# Reading a minibinder's interface with a Pseudomonas DUF3077 protein

A phenylalanine on one of the target's helices meets side chains from two helices of the binder at once. The target is a DUF3077 domain-containing protein from Pseudomonas, and its partner is a 94-residue, three-helix minibinder.

The target sequence: MNHQTLSETVQATPDLDGNKDLFNQLMAKVSKRAGAQTIYCELVVVQMLFHFAREAYASGIPLSSLRTAVDEAAVDVEHARTMGGSV

The starting binder: MNEKKFIKVLDKFIDEFEELEKKNNKKFSKEEKEIFEKLINNMKEVKEFVKEKEKKGEEPTEKEIIEIIQLSFYLLASIMIIIVEVILDKEEKS

Folding the sequences together gives this model.
């Protein structure tokens, strides 16, 4: 007998907040290094993300979904500004 | 979205990252290998989520698609940061 819990766990979206936190920790380490290495790392990451977006679109992900995913980053920044007053 | 094609996209990135780690294995610290493996496993979880939708004949919702994209952004960027740090920082000493 399959447990409902196992099926529900498999269908759950993976932990976005946890992976965001891990990325922020890694990026903080890179930012403490010399500027040339940081710039190179950022450029390589941007090019890889562009490649991923291109492949995702080709696989049938709607352009509107790709745009919304990026737009939510700006919303997140604006929300943080209203909550914390960080400017 | 074409779930089978998207799964192939994730597989291609996973395969390329695993090949890069394999070629540079001696340059990875124990901590870096553990983080790399965790991130690869997290990518495989995204893949399995899409696979389960495909098996059931279901499409991810718009919200799920957006979350998959954002997860992929964070995961790919995190893995690339580790790979670049390992390759560039440690090649300087070679």

That phenylalanine is the target's Phe52, part of a hydrophobic surface that includes Met48, Leu49, Phe23 and Leu26. The binder's third helix lies along this surface, flanked by the other two. Each step makes its swaps in the binder, starting from the best design so far. All structures and binding effects here are computed predictions, and none is measured in a laboratory.

## The aromatic center and its edges

How do Val9 to Ile and Leu88 to Tyr alter the interaction? It is predicted to stay about the same. Position 9 keeps the target's Glu55 but loses Phe52, while position 88 trades the target's Tyr40 for Gln37. The extra bulk seems to buy nothing, and we keep the starting design.

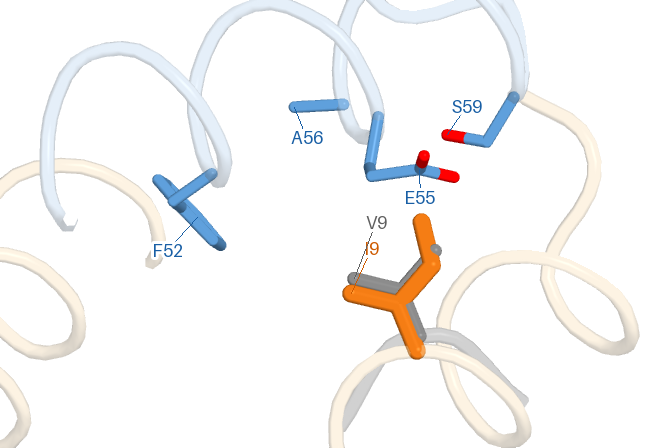
Val9 to Ile near the target's Phe52 and Glu55, with the old side chain gray, the new one orange and target residues blue. The close-ups each come from a single predicted structure, whose polar contacts are dashed; the discussion ignores those that don't recur across predictions.

If we introduce Asn2 to Glu and Phe73 to Trp, should we expect improvement? No, expect a steep decline. Asn2 has a backbone hydrogen bond to the target's Ser59, and Phe73 nestles against the target's Leu49, Phe52 and Val70. After the swaps, the binder cannot be placed reliably. Tryptophan may overfill that pocket, though either swap could be responsible.

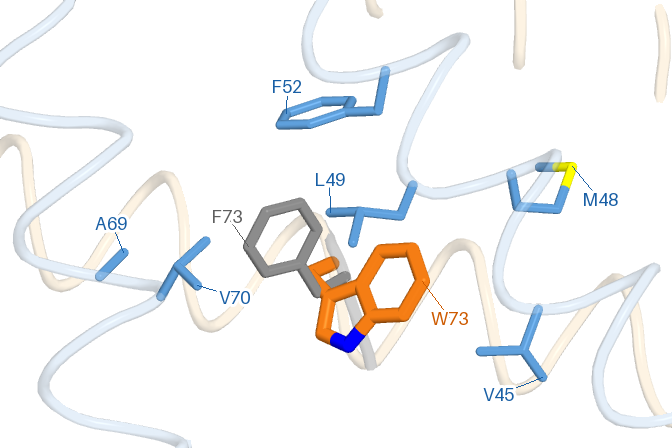
Phe73 to Trp among the target's Leu49, Phe52 and Val70.

What are Phe73 to Leu and Tyr74 to Phe likely to do to binding? They are predicted to diminish it. Leu73 retains the target's Leu49 and Phe52 but no longer reaches Val70. Without its hydroxyl, position 74 keeps the target's Lys20 and Phe23 but loses Leu16 and Asn19. Both smaller side chains appear to leave useful surface uncovered.

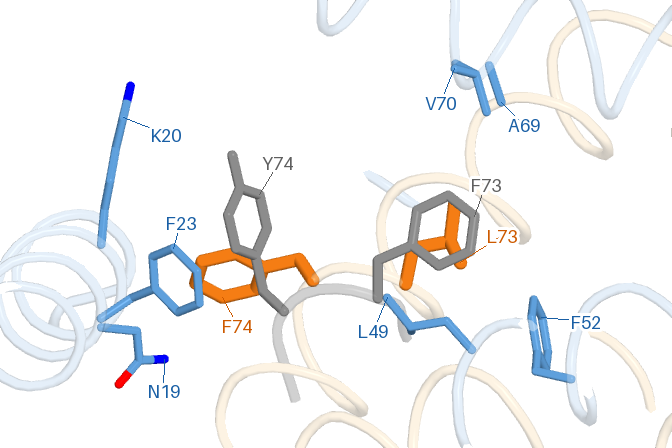
Tyr74 to Phe and Phe73 to Leu beside the target's Asn19, Phe23, Phe52 and Val70.

Were the binder to carry Glu31 to Ser and Phe73 to Leu, how would it fare? It is predicted to do worse than the best design so far. Ser31 gives up a salt bridge to the target's Lys29, and Leu73 again falls short of the target's Val70. Two declines sharing Leu73 suggest, without proving, that this pocket prefers phenylalanine.

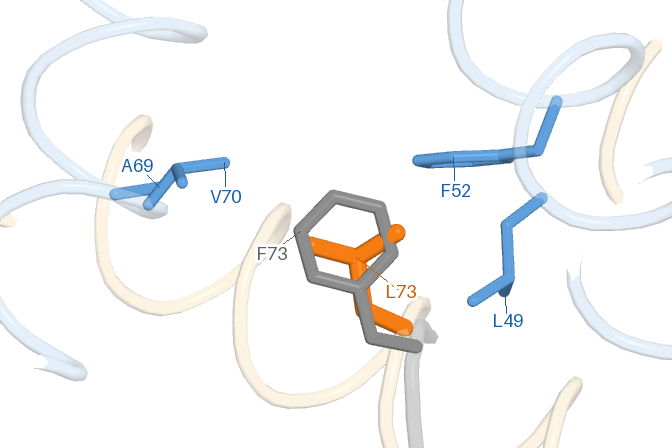
Phe73 to Leu with the target's Leu49, Phe52, Ala69 and Val70.

## Along the third helix and its neighbors

How would binding shift with Phe28 to Met and Glu85 to Leu? It is predicted to strengthen greatly, and both swaps carry forward. Loop position 28 has no lasting contact with the target in either form. Leu85 still rests against the target's Val30 and Arg33, though the salt bridge to Arg33 is gone. Elsewhere, the binder's Ile35 and Leu88 pick up the target's Leu22 and Gln37, respectively. A nonpolar neighbor plausibly suits Val30 better than a carboxylate does, but Met28 may help indirectly.

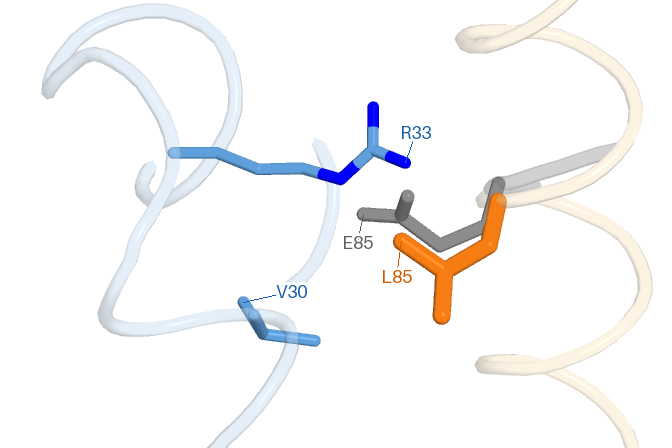
Glu85 to Leu beside the target's Val30 and Arg33.

What is the net effect of Leu76 to Arg and Leu85 to Ile? A large loss in predicted binding, with no dependable model of the complex. Leu76 lies against the target's Met48 and Phe52, where burying a charge is probably costly. Isoleucine, branched close to the backbone, may also fit less well than leucine beside the target's Val30 and Arg33.

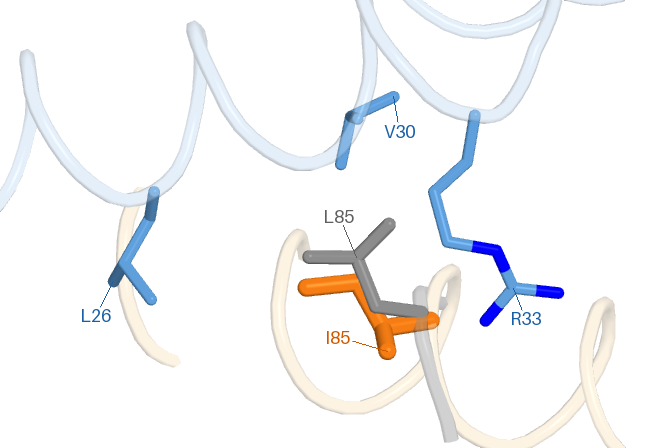
Leu85 to Ile near the target's Leu26, Val30 and Arg33.

How do Phe13 to Lys and Asn42 to Gln change the interaction? They leave the modelled interaction essentially unaltered, and neither is kept. Phe13 covers the target's Met48, His51 and Phe52, whereas lysine only grazes Met48. Gln42 preserves the hydrogen bond to the target's Asn19. The contacts do not explain why losing the ring costs so little.

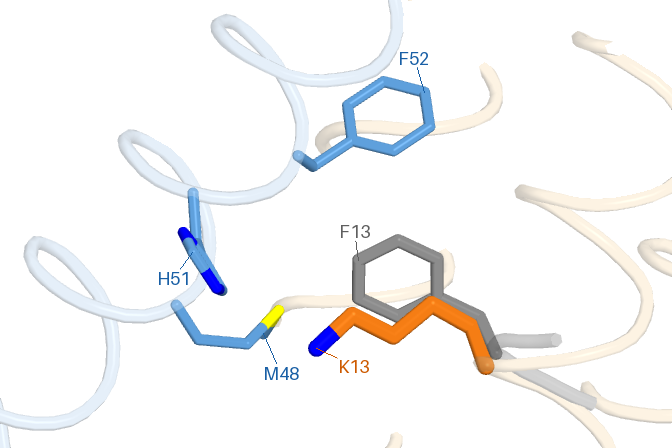
Phe13 to Lys beside the target's Met48, His51 and Phe52.

Should we expect Gln70 to Met and Ala77 to Lys to improve the binder? No, expect it to do far worse, with no trustworthy bound arrangement. Methionine cannot reproduce Gln70's hydrogen bonds to the target's Glu72 and Ala69 backbone. Lysine puts a long, charged chain where a methyl group meets the target's Phe23. Either could upset the fit.

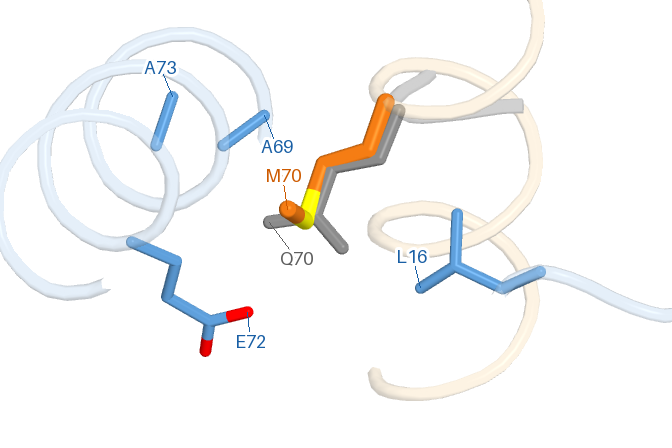
Gln70 to Met near the target's Leu16, Ala69 and Glu72.

## Around the target's proline loop and beyond

What are Glu45 to Gln and Ile81 to Leu likely to do? They are predicted to enhance binding, and both join the best design so far. Glu45 hardly reaches the target's Glu8, while Gln45 settles against the target's Pro14. Leu81 keeps the target's Phe23, Leu26, Met27 and Val30 and adds Val45. Better pocket filling or removal of a like charge could account for the gain, despite lost contacts at binder positions 84 and 88.

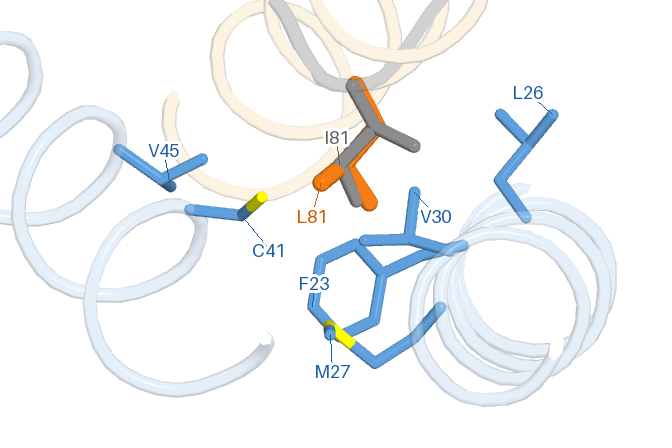
Ile81 to Leu among the target's Phe23, Leu26, Met27, Val30 and Val45.

How would a binder carrying Glu67 to Arg and Gln70 to Lys fare? Better than the best design so far, by prediction, so we keep both. Where Glu67 only brushes the target, Arg67 lies against the target's Val10 and hydrogen bonds to its Thr13 and Pro14 backbone. Lys70 exchanges glutamine's hydrogen bonds for a salt bridge with the target's Glu72, while contacting Leu16 and Ala69. Long chains with positive tips seem to suit this mix of nonpolar surface and oxygen atoms.

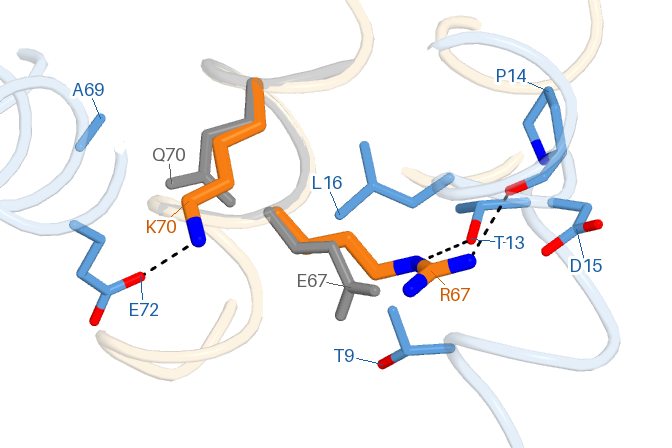
Gln70 to Lys and Glu67 to Arg with the target's Thr13, Pro14, Leu16 and Glu72.

How would binding shift if the binder took on Glu16 to Tyr and Asn25 to Tyr? It is expected to stay much the same, and neither swap is adopted. Neither original residue holds a contact with the target. Tyr16 merely skims the target's Met48 and Tyr25 stays unengaged, so the rings probably sit too far out to help.

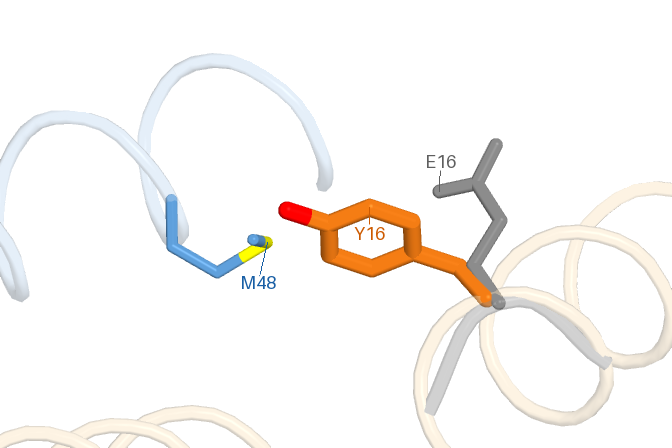
Glu16 to Tyr near the target's Met48.

What is the net effect of Lys70 to Ala and Tyr74 to Leu? A loss in computed binding. Ala70 forfeits the salt bridge to the target's Glu72 and scarcely reaches Ala69. Leu74 retains the target's Asn19, Lys20 and Phe23, but both positions let go of its Leu16. The missing bridge and reduced packing may share the blame.

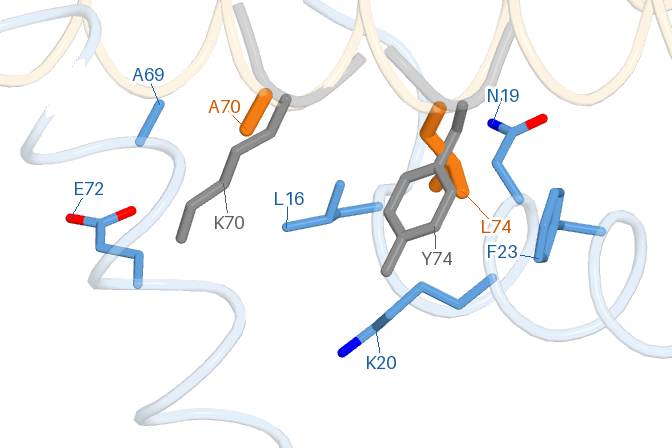
Tyr74 to Leu and Lys70 to Ala beside the target's Leu16, Asn19, Phe23 and Glu72.

## The flanking helices and the charged rim

How do Phe6 to Trp and Val9 to Lys alter the interaction? It is predicted to be greatly diminished. Trp6 meets the same target residues as Phe6, namely Phe52, Ala56, Ser59 and Ile61. Lys9 adds a salt bridge to valine's old target partner, Glu55, but the binder's Lys12 loses its own bridge there. The binder's Phe13 also leaves the target's Met48 and His51. The larger side chains may be displacing the first helix.

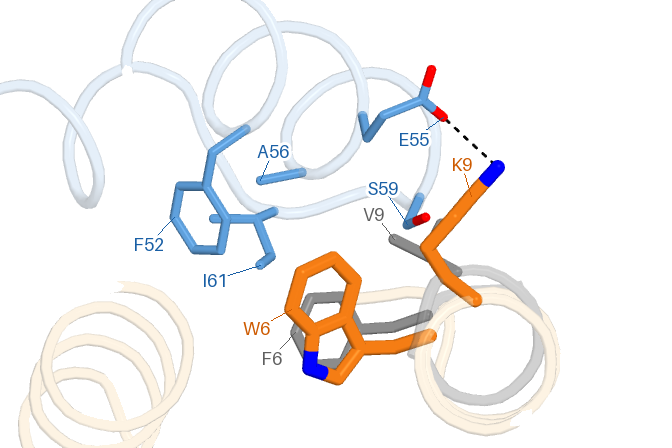
Phe6 to Trp and Val9 to Lys with the target's Phe52, Glu55, Ser59 and Ile61.

If we introduce Glu31 to Arg and Met80 to Gln, should the binder improve? No, expect no meaningful change, so the best design so far stands. Arg31 replaces a salt bridge to the target's Lys29 with a nearby like charge, and position 80 moves from the target's Met48 to Val44 and Val45. Perhaps water screens the charges at position 31, making that bridge worth little.

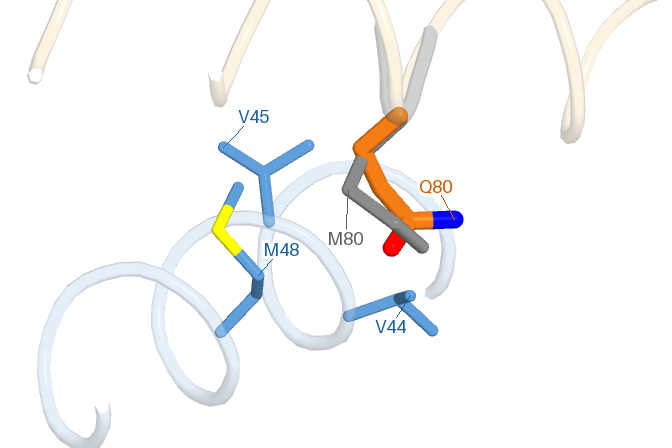
Met80 to Gln near the target's Val44, Val45 and Met48.

What are Lys70 to Ile and Leu85 to Asn likely to do to binding? The prediction is that they weaken it. Ile70 still touches the target's Leu16, Ala69 and Glu72 but cannot form the salt bridge. Leu85 now lies against the target's Lys29 and Val30, which Asn85 only brushes. This fits a preference for charge at 70 and nonpolar bulk at 85, without separating the two.

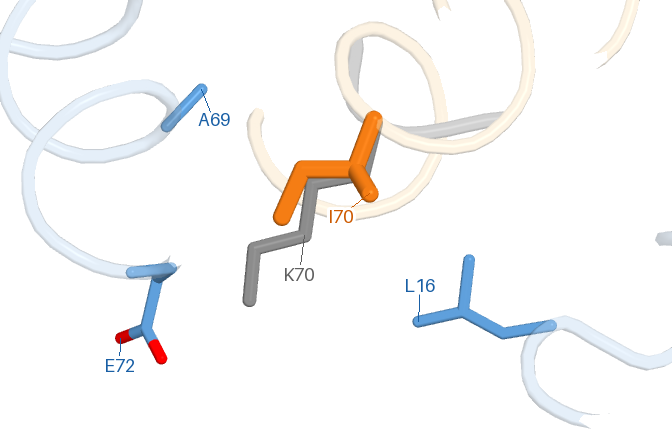
Lys70 to Ile beside the target's Leu16, Ala69 and Glu72.

Were the binder to carry Leu39 to Trp and Ser78 to Leu, how would it fare? It is predicted to do far worse than the best design so far. Trp39 keeps the target's Leu22 and adds Leu26, while Leu78 presses on the target's Leu22 and Phe23, which serine touches only lightly. Meanwhile, the binder's Asn42 loses its hydrogen bond to the target's Asn19, and Gln45 leaves the target's Pro14. The added bulk may wedge the second helix away.

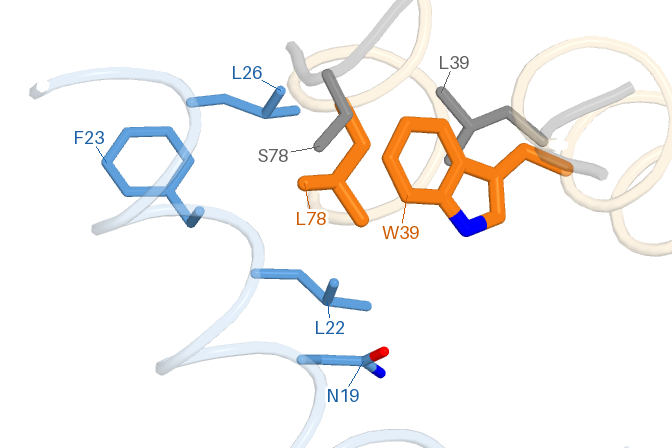
Ser78 to Leu and Leu39 to Trp among the target's Asn19, Leu22, Phe23 and Leu26.

## The whole interface

The best design overall carries Phe28 to Met, Glu45 to Gln, Glu67 to Arg, Gln70 to Lys, Ile81 to Leu and Glu85 to Leu. It is predicted to bind far better than the start, with a confidently modelled interface.

Its sequence: MNEKKFIKVLDKFIDEFEELEKKNNKKMSKEEKEIFEKLINNMKQVKEFVKEKEKKGEEPTEKEIIRIIKLSFYLLASIMLIIVLVILDKEEKS

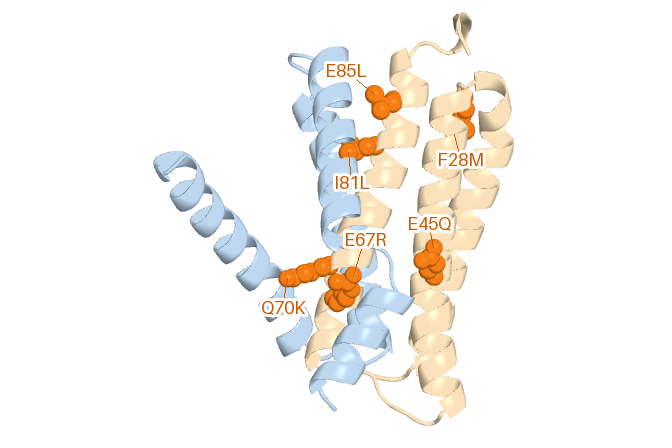
The final complex, with the target pale blue, the binder pale orange and side chains that differ from the start as orange spheres.

So what does this target want? Because the swaps come in pairs, preferences at single positions remain inferences. The predictions favor a closely fitted, hydrophobic third helix: Phe73 and Leu76 against the target's Phe52, then Tyr74, a small Ala77 and Leu81 around its Phe23, and Leu85 beside its Val30. They also favor long, positive side chains at binder positions 67 and 70, reaching the target's proline loop and Glu72. On the flanks, the binder's Phe6 covers the target's Phe52 and Ile61, while Asn42 and Gln45 meet its Asn19 and Pro14.

The predictions disfavor designs that put positive charge at binder positions 76 or 77, resize Phe73, trim Tyr74, make position 70 nonpolar, or enlarge 6 and 9 or 39 and 78 together. Positions 13, 16, 25, 31, 80 and 88 appear more forgiving. Above all, they favor side chains that fill the available space without disturbing the contacts around them.